Q: This site on a SUKH superfamily protein from Idiomarina mixes exposed hydrophobic side chains with acidic ones. How can a nanobody cover the greasy parts while accommodating the charges?

Target: MTPPDHNTDIVGKFIDVSLYRELAETIPDENLEVIEQIPQKDKEQIVNAYKPYLNGMELSPFAVTLGDNVLFTNSVGTVYYVDFDFGVFDMGRSLDEFVAELKNGL

Starting nanobody: QVQLQESGGGLEQPGGSLRLSCATSGVTGKFLEVGWYRQAPGKQRELVATFKFGGIIDYADFVEGRFTISRDNAKNTVYLQMNGLRPEDTAVYYCHAERFDFRTLRDLDYWGQGTQVTVSS

A model of the two together, with the target as the first chain:
Amino acid sequence: MTPPDHNTDIVGKFIDVSLYRELAETIPDENLEVIEQIPQKDKEQIVNAYKPYLNGMELSPFAVTLGDNVLFTNSVGTVYYVDFDFGVFDMGRSLDEFVAELKNGL
Amino acid sequence: QVQLQESGGGLEQPGGSLRLSCATSGVTGKFLEVGWYRQAPGKQRELVATFKFGGIIDYADFVEGRFTISRDNAKNTVYLQMNGLRPEDTAVYYCHAERFDFRTLRDLDYWGQGTQVTVSS
């Protein structure tokens, strides 16, 4: 059995901000639905557009939520949340942990 | 279709006050930047005040604490409270927004029609 496509597996899932301490302190409790997975071909262009806002971090985008919030990973797989109203947040999760929480409704 | 609609301009005396509003519509996402520019006759359009990434506010030096930008996200509206008005504040004030469009992968700029502010003794 081939592994599921991670990009396909998370569209329609909701981020529960209360699970992520830095988000829970700042982000309004709102419905953060993942609405789009970012294909490899688009990542460079999105990184270029977001580069001024990433504080010099080397991040790769992988998903967009309702409201145009963007999820990134760094080189070691740590997930970051980028919100134009509130800034950049370390979610304190690896990509695998984050995806598991989305799929399990944790 | 993104639309920006300014209101609240008018004629005032020096030292007076006005409150400008910019209603935004036609967008389901957030803006990279949203705020106010102005243009006096024969001059270049210049920044007045803007919300930047992360909610940081940038004011032009000439504002000197007289103007305050604010927003009400529930009403999709950005405000400019203008106090201590001076004749040199006479200009057309434009709402401006910048948004990244994930369909086209481009930064897009939007401008309102402008609202006239006139300060004369």
């Amino acid at each position: 059995m081939t592994p599921p496509d991670h990009n396909t597996d998370i569209v329609g899932k909701f981020i529960d901000v209360s699970l992520y301490r830095e988000l829970a302190e700042t982000i309004p409790d709102e419905n953060l639905e993942v609405i789009e997975q970012i294909p490899q071909k688009d990542k460079e262009q999105i990184v270029n557009a977001y580069k001024p806002y990433l504080n010099g971090m080397e991040l790769s985008p992988f998903a967009v939520t309702l409201g145009d919030n963007v999820l990134f990973t760094n080189s070691v797989g740590t997930v970051y949340y980028v919100d134009f109203d509130f800034g950049v947040f370390d979610m304190g999760r690896s990509l695998d942990e984050f995806v598991a929480e989305l799929k399990n409704g944790l | 279709q993104v639309q920006l609609q300014e209101s609240g301009g008018g004629l005032e005396q020096p030292g007076g006050s006005l409150r400008l509003s910019c209603a935004t519509s036609g967008v389901t996402g957030k803006f990279l930047e949203v705020g106010w520019y102005r243009q006096a006759p024969g001059k270049q359009r210049e920044l007045v005040a803007t919300f930047k990434f992360g909610g940081i506010i940038d004011y032009a030096d000439f504002v000197e604490g007289r103007f305050t930008i604010s927003r009400d996200n529930a009403k999709n509206t950005v405000y400019l409270q203008m106090n201590g008005l001076r004749p040199e504040d006479t200009a057309v004030y434009y709402c401006h927004a910048e948004r990244f469009d994930f369909r086209t992968l481009r930064d897009l700029d939007y401008w309102g029609q402008g609202t006239q502010v006139t300060v004369s003794s």

A: At the start, binder F53 in CDR2 and F100, F102 and L105 in CDR3 cover hydrophobic surface, while K30, R71 and R99 pair with target D83, D85 and D68, respectively. Numbering is sequential along each chain, with no antibody scheme. All structures and binding effects here are computed, not measured. Each candidate is built on and compared with the reference, the best design so far.

Q: Is L32M/R106E worth synthesizing for tighter binding?

A: Likely yes: binding is predicted to improve, and this becomes the reference. In CDR1, M32 lies against target Y53 and F84, as leucine did. Position 106 in CDR3 has no lasting contact either way. Flexible methionine may fit better, but the contacts don't explain the gain.

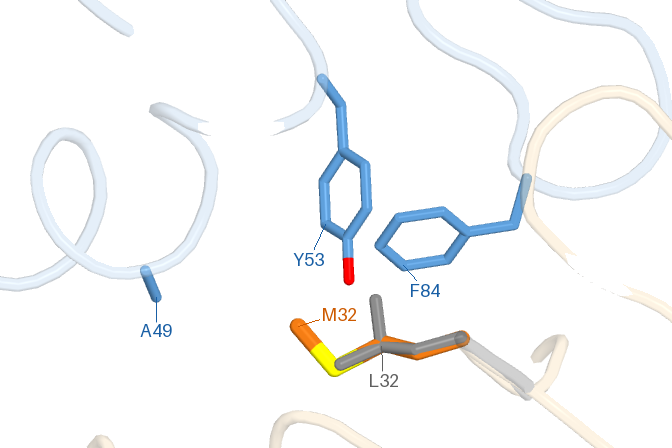
L32M beside target A49, Y53 and F84, with the old side chain gray, the new one orange and target residues blue. Here and below, any dashes link polar atoms that lie close in one sampled model; the text counts only contacts that most of the models share.

Q: Does F53N/G55F give the target a stronger partner?

A: No, a far weaker one is predicted, with no reliable bound structure. Binder F53 normally nestles among target Y53, V82, F84, G87 and V88, while G55 makes a backbone hydrogen bond with target D85. Polar asparagine probably covers that patch poorly, though bulk at 55 could also hurt.

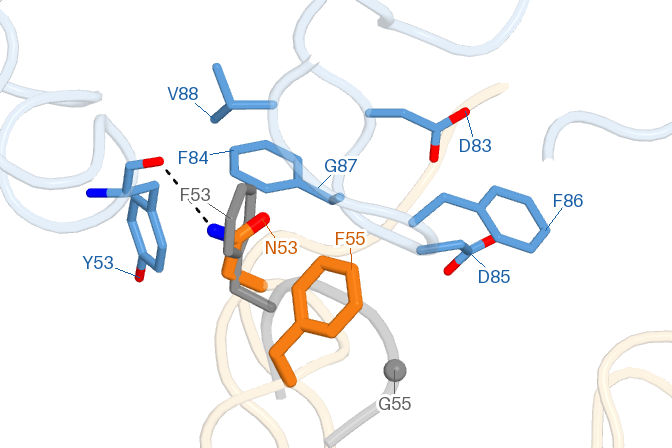
F53N/G55F near target Y53, F84, D85 and V88.

Q: Would you expect M32F/F102R to loosen the hold?

A: Yes, in the model it loosens. F32 adds target A49 and Y50, and R102 forms salt bridges with target E36 and D68. However, position 102 gives up target I46, Y50 and V70, and binder K30 trades its bonds to G67, N69 and D83 for D85. The new charge pairs apparently cannot repay these losses.

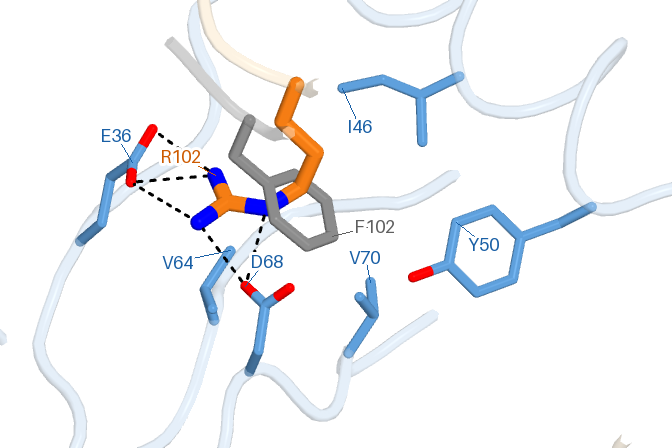
F102R among target E36, I46, D68 and V70.

Q: What about T28H/G29Y/F53L/F102H? Worth it?

A: Probably not; predicted binding falls sharply, and the placement is uncertain. Binder T28 and G29 in CDR1 only graze the target around G67. Enlarging them while shrinking F53 and making 102 more polar disturbs all three loops, so the cause is unresolved.

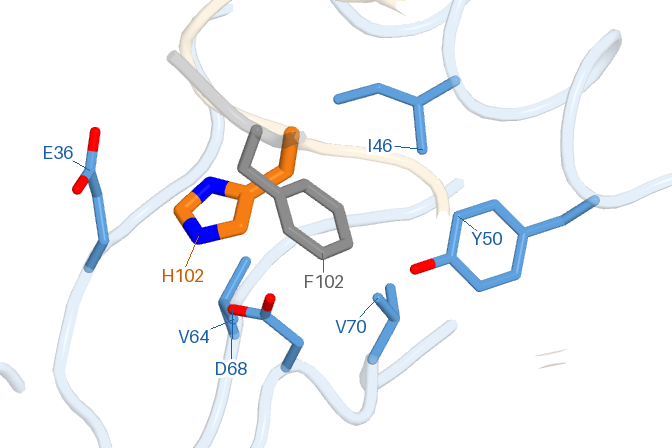
F102H with target I46, Y50, V64 and V70.

Q: Does V34I/G55N/I56R/D107F make the binder stickier?

A: No, it is modelled as about equally sticky, so the reference stays. Binder positions 34 and 56 remain out of steady contact, and N55 keeps the backbone bond to target D85. In CDR3, F107 reaches target A49 and F84, and F100 gains F84, but F102 loses I46 and Y50. Gains and losses may cancel.

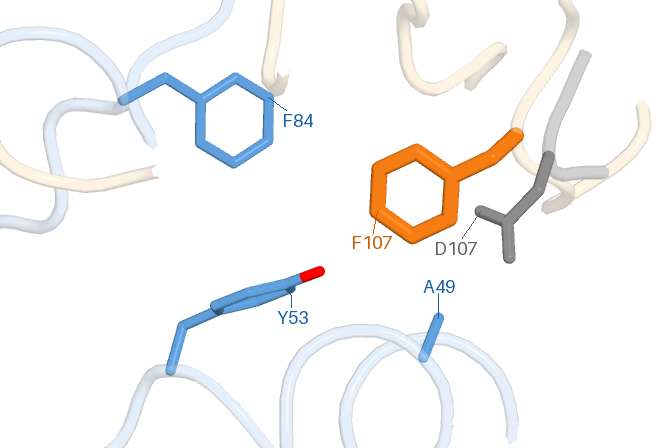
D107F near target A49, Y53 and F84.

Q: Is the K52Y/L105I version a better binder than the reference?

A: No, it is predicted to be poorer. In CDR2, Y52 meets target Y53, where lysine only brushed F84. I105 retains target D42 and Q45, including a backbone hydrogen bond to Q45, but loses I46. Branching nearer the backbone may shorten its reach, though the tyrosine could share the blame.

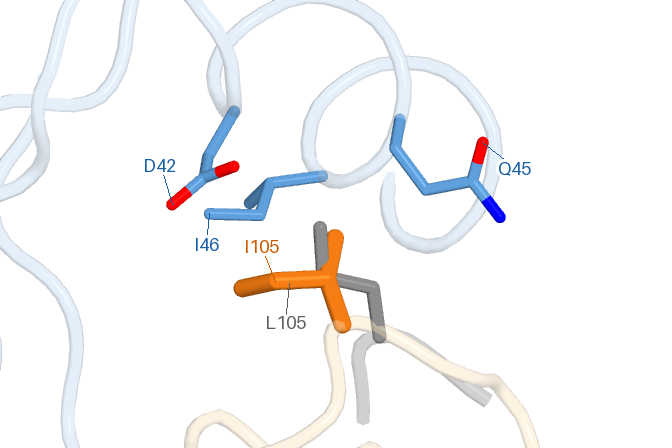
L105I beside target D42, Q45 and I46.

Q: Is K30H/K52W worth making?

A: No, it is expected to bind much worse, and no dependable complex emerges. Binder K30 ordinarily bonds to target G67 and N69 and pairs with D83. Shorter, mostly neutral histidine would struggle to replace that salt bridge, and tryptophan at 52 may crowd the interface.

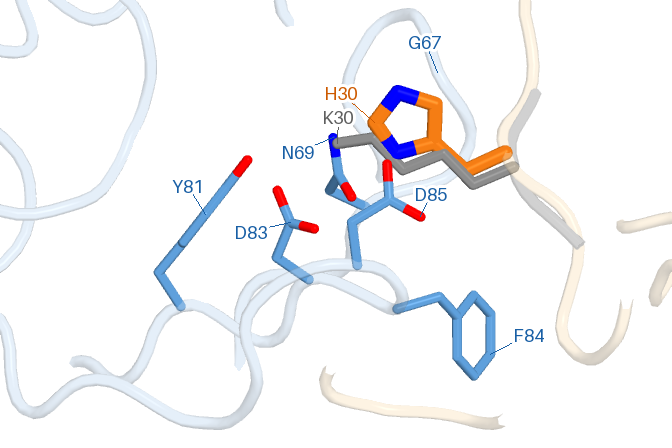
K30H near target G67, N69, D83 and D85.

Q: Would K30R/F100Y be a stronger partner?

A: No, a weaker one, by prediction. R30 pairs with both target D83 and D85 but drops N69 and F84. Y100 stays on target I46 and A49 while losing Y50. Preserving charge and aromaticity seems insufficient when the fit changes.

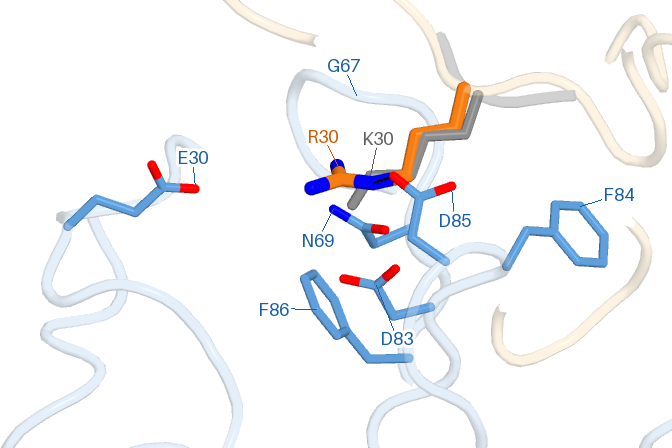
K30R beside target N69, D83 and D85.

Q: Should G29F/F100L loosen the hold?

A: Yes, the computed hold is far looser, with no trustworthy binding mode. Leucine may not span target I46, A49 and Y50 as the F100 ring does. Replacing binder G29, beside target G67 and D68, could also strain CDR1.

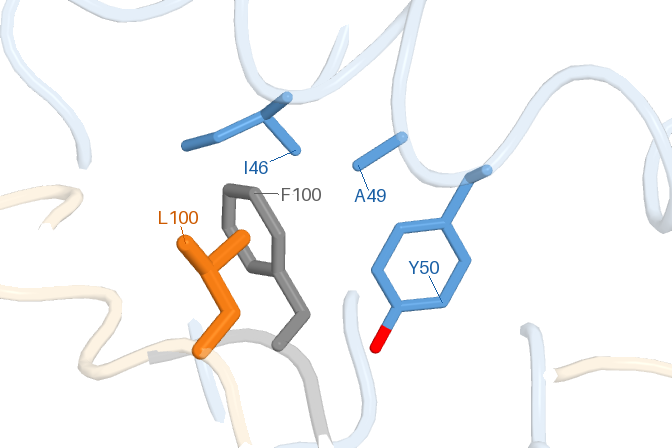
F100L with target I46, A49 and Y50.

Q: Is G55N/R99N/F102V/D107T worth trying?

A: Probably not; a large drop in binding is predicted. N99 forfeits the salt bridge to target D68, and N55 loses the backbone bond to D85. V102 keeps target I46, V64 and V70 but leaves Y50 and D68, while T107 has no steady partner. Since N55 kept its bond earlier, that loss probably depends on the accompanying changes.

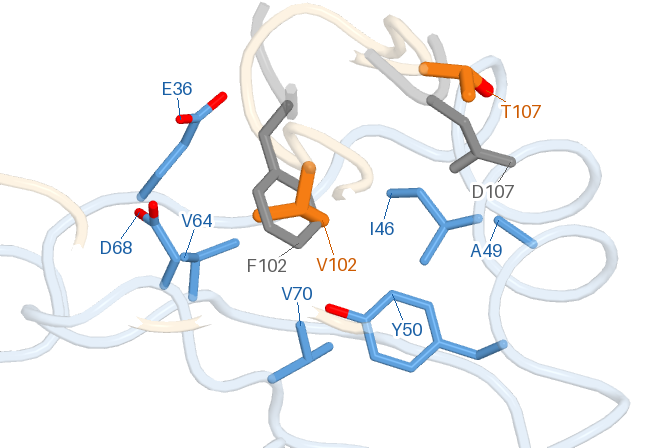
F102V/D107T near target I46, A49, V64 and V70.

Q: Is G29F/F31S any stickier?

A: No, less sticky in the prediction. F29 finds no lasting partner. S31 bonds to the target G67 backbone, whereas phenylalanine skimmed F84. Binder K30 again exchanges G67, N69 and D83 for D85, suggesting that its neighbours help position it.

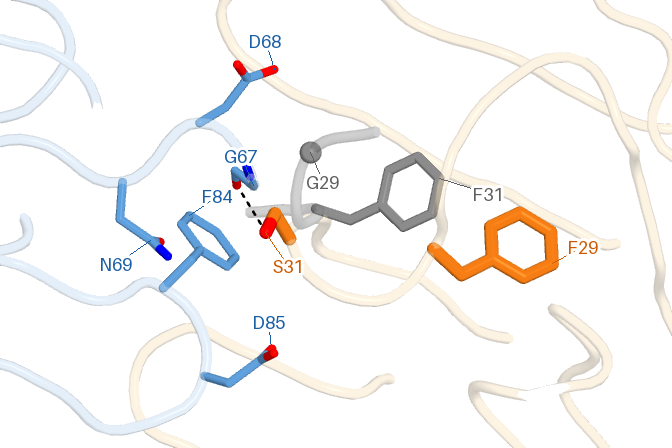
G29F/F31S near target G67, N69 and F84.

Q: Does G54D/F102Y make a better binder?

A: No, a poorer one is expected. D54 in CDR2 keeps its backbone bond to target F84 and adds F86 and G87. Y102 gains target E36 but leaves I46, Y50 and V70. Its hydroxyl may draw the ring off the hydrophobic patch, and an acid at 54 may be unwelcome near target D85.

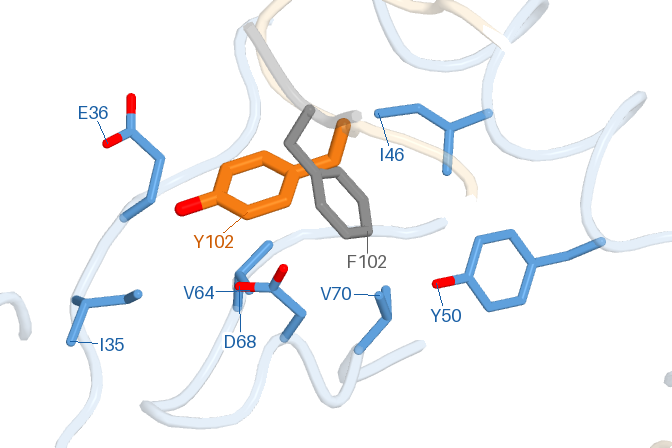
F102Y among target E36, I46, V64 and D68.

Q: Would M32G/L105T be worth synthesizing?

A: No, predicted binding is much worse. G32 leaves target Y53 and only just reaches F84. T105 loses target D42, Q45 and I46, and binder K30 loses its D83 salt bridge. Both smaller residues probably leave hydrophobic surface uncovered.

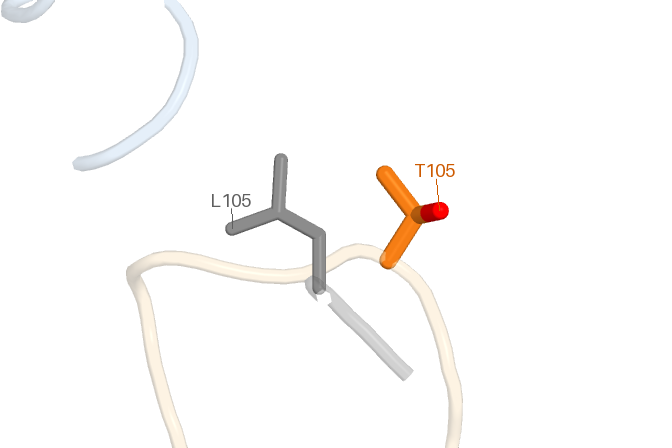
L105T, with the old binder laid onto the new pose and no target residue close enough to draw.

Q: Does the target get a stronger partner in F31Y/G54E?

A: No, a far weaker one is predicted, without a credible docked structure. Binder F31 lightly touches target F84, and G54 bonds to its backbone. Glutamate may crowd that close approach or repel nearby acids, but the added hydroxyl at 31 cannot be excluded.

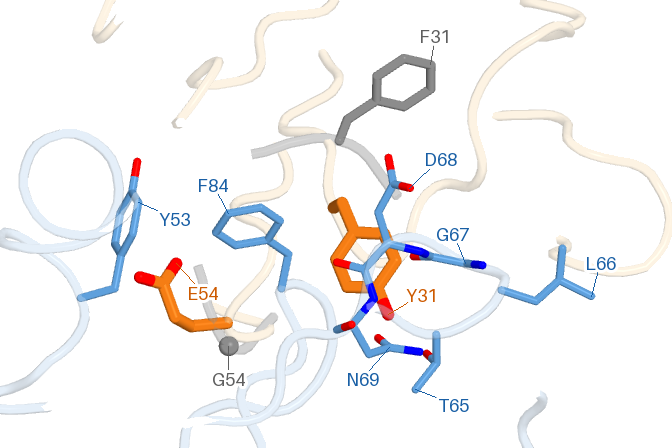
F31Y/G54E laid onto the earlier design's pose, near target Y53, G67 and F84.

Q: Do you expect V34I/D107E to loosen the hold?

A: No, the modelled hold tightens, making this the reference. I34 in CDR1 has no steady target contact, and E107 grazes target A49 as aspartate did. The contacts leave the gain unexplained; isoleucine might improve the nanobody's internal packing, although an earlier candidate containing it showed no gain.

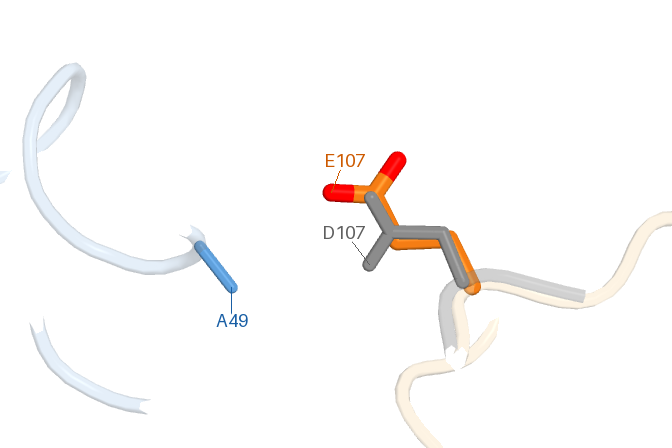
D107E beside target A49.

Q: And F53S/F102G, worth it?

A: Probably not; computed binding drops steeply, and no convincing complex forms. Serine and glycine remove the rings covering the target patches around V82 and V64, respectively, presumably leaving too little hydrophobic contact.

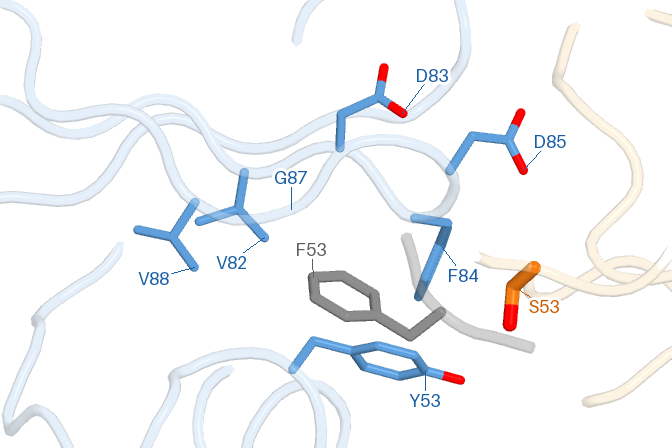
F53S near target Y53, V82, F84 and V88.

Q: Does E33D/E98R/F102L/T104I make it stickier?

A: Yes, it is predicted to be stickier and becomes the reference. L102 keeps target I46, V64, D68 and V70, losing Y50. D33 and I104 have no steady contact, and R98 brushes target Y53. Binder R103 gains salt bridges to target E36 and D68, although K30 loses its G67 backbone bond and F100 loses I46. CDR3 may resettle to combine hydrophobic cover with charge pairing, but no single change can be credited.

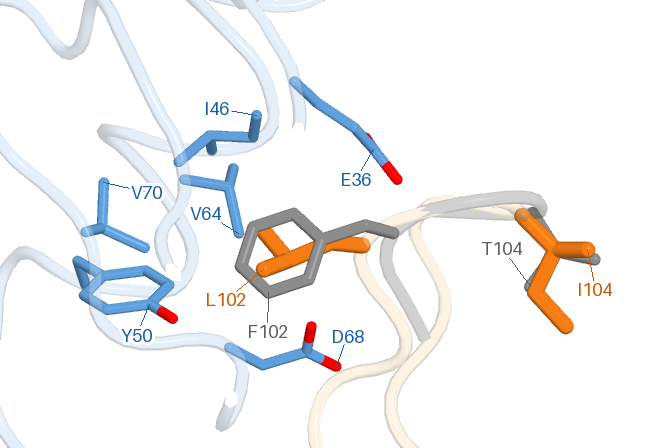
F102L/T104I near target E36, I46, V64, D68 and V70.

Q: Which design is best overall?

A: That last candidate, carrying L32M/E33D/V34I/E98R/F102L/T104I/R106E/D107E. It is predicted to bind far better than the start, with a confidently modelled interface.

Final nanobody: QVQLQESGGGLEQPGGSLRLSCATSGVTGKFMDIGWYRQAPGKQRELVATFKFGGIIDYADFVEGRFTISRDNAKNTVYLQMNGLRPEDTAVYYCHARRFDLRILEELDYWGQGTQVTVSS

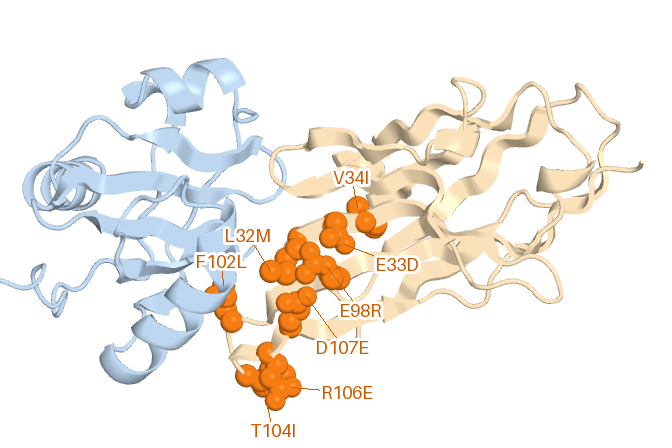
The final complex, with the target pale blue, the binder pale orange and side chains differing from the start as orange spheres.

Q: What does this target want from a binder?

A: The predictions favor hydrophobic side chains flanked by positive charges. On the binder, that means F53 against target V82, F84 and V88, methionine at 32 against Y53 and F84, F100 over A49, leucine or phenylalanine at 102 against I46, V64 and V70, and L105 reaching I46. Around them, K30 pairs with target D83, R71 with D85, R99 with D68, and R103 with E36 and D68. Binder G54 and G55 supply backbone bonds to target F84 and D85.

The predictions disfavor polar or very small replacements at the hydrophobic positions, bulk at 29, acids at 54 and replacing K30. Because every candidate combines changes, these preferences remain inferences.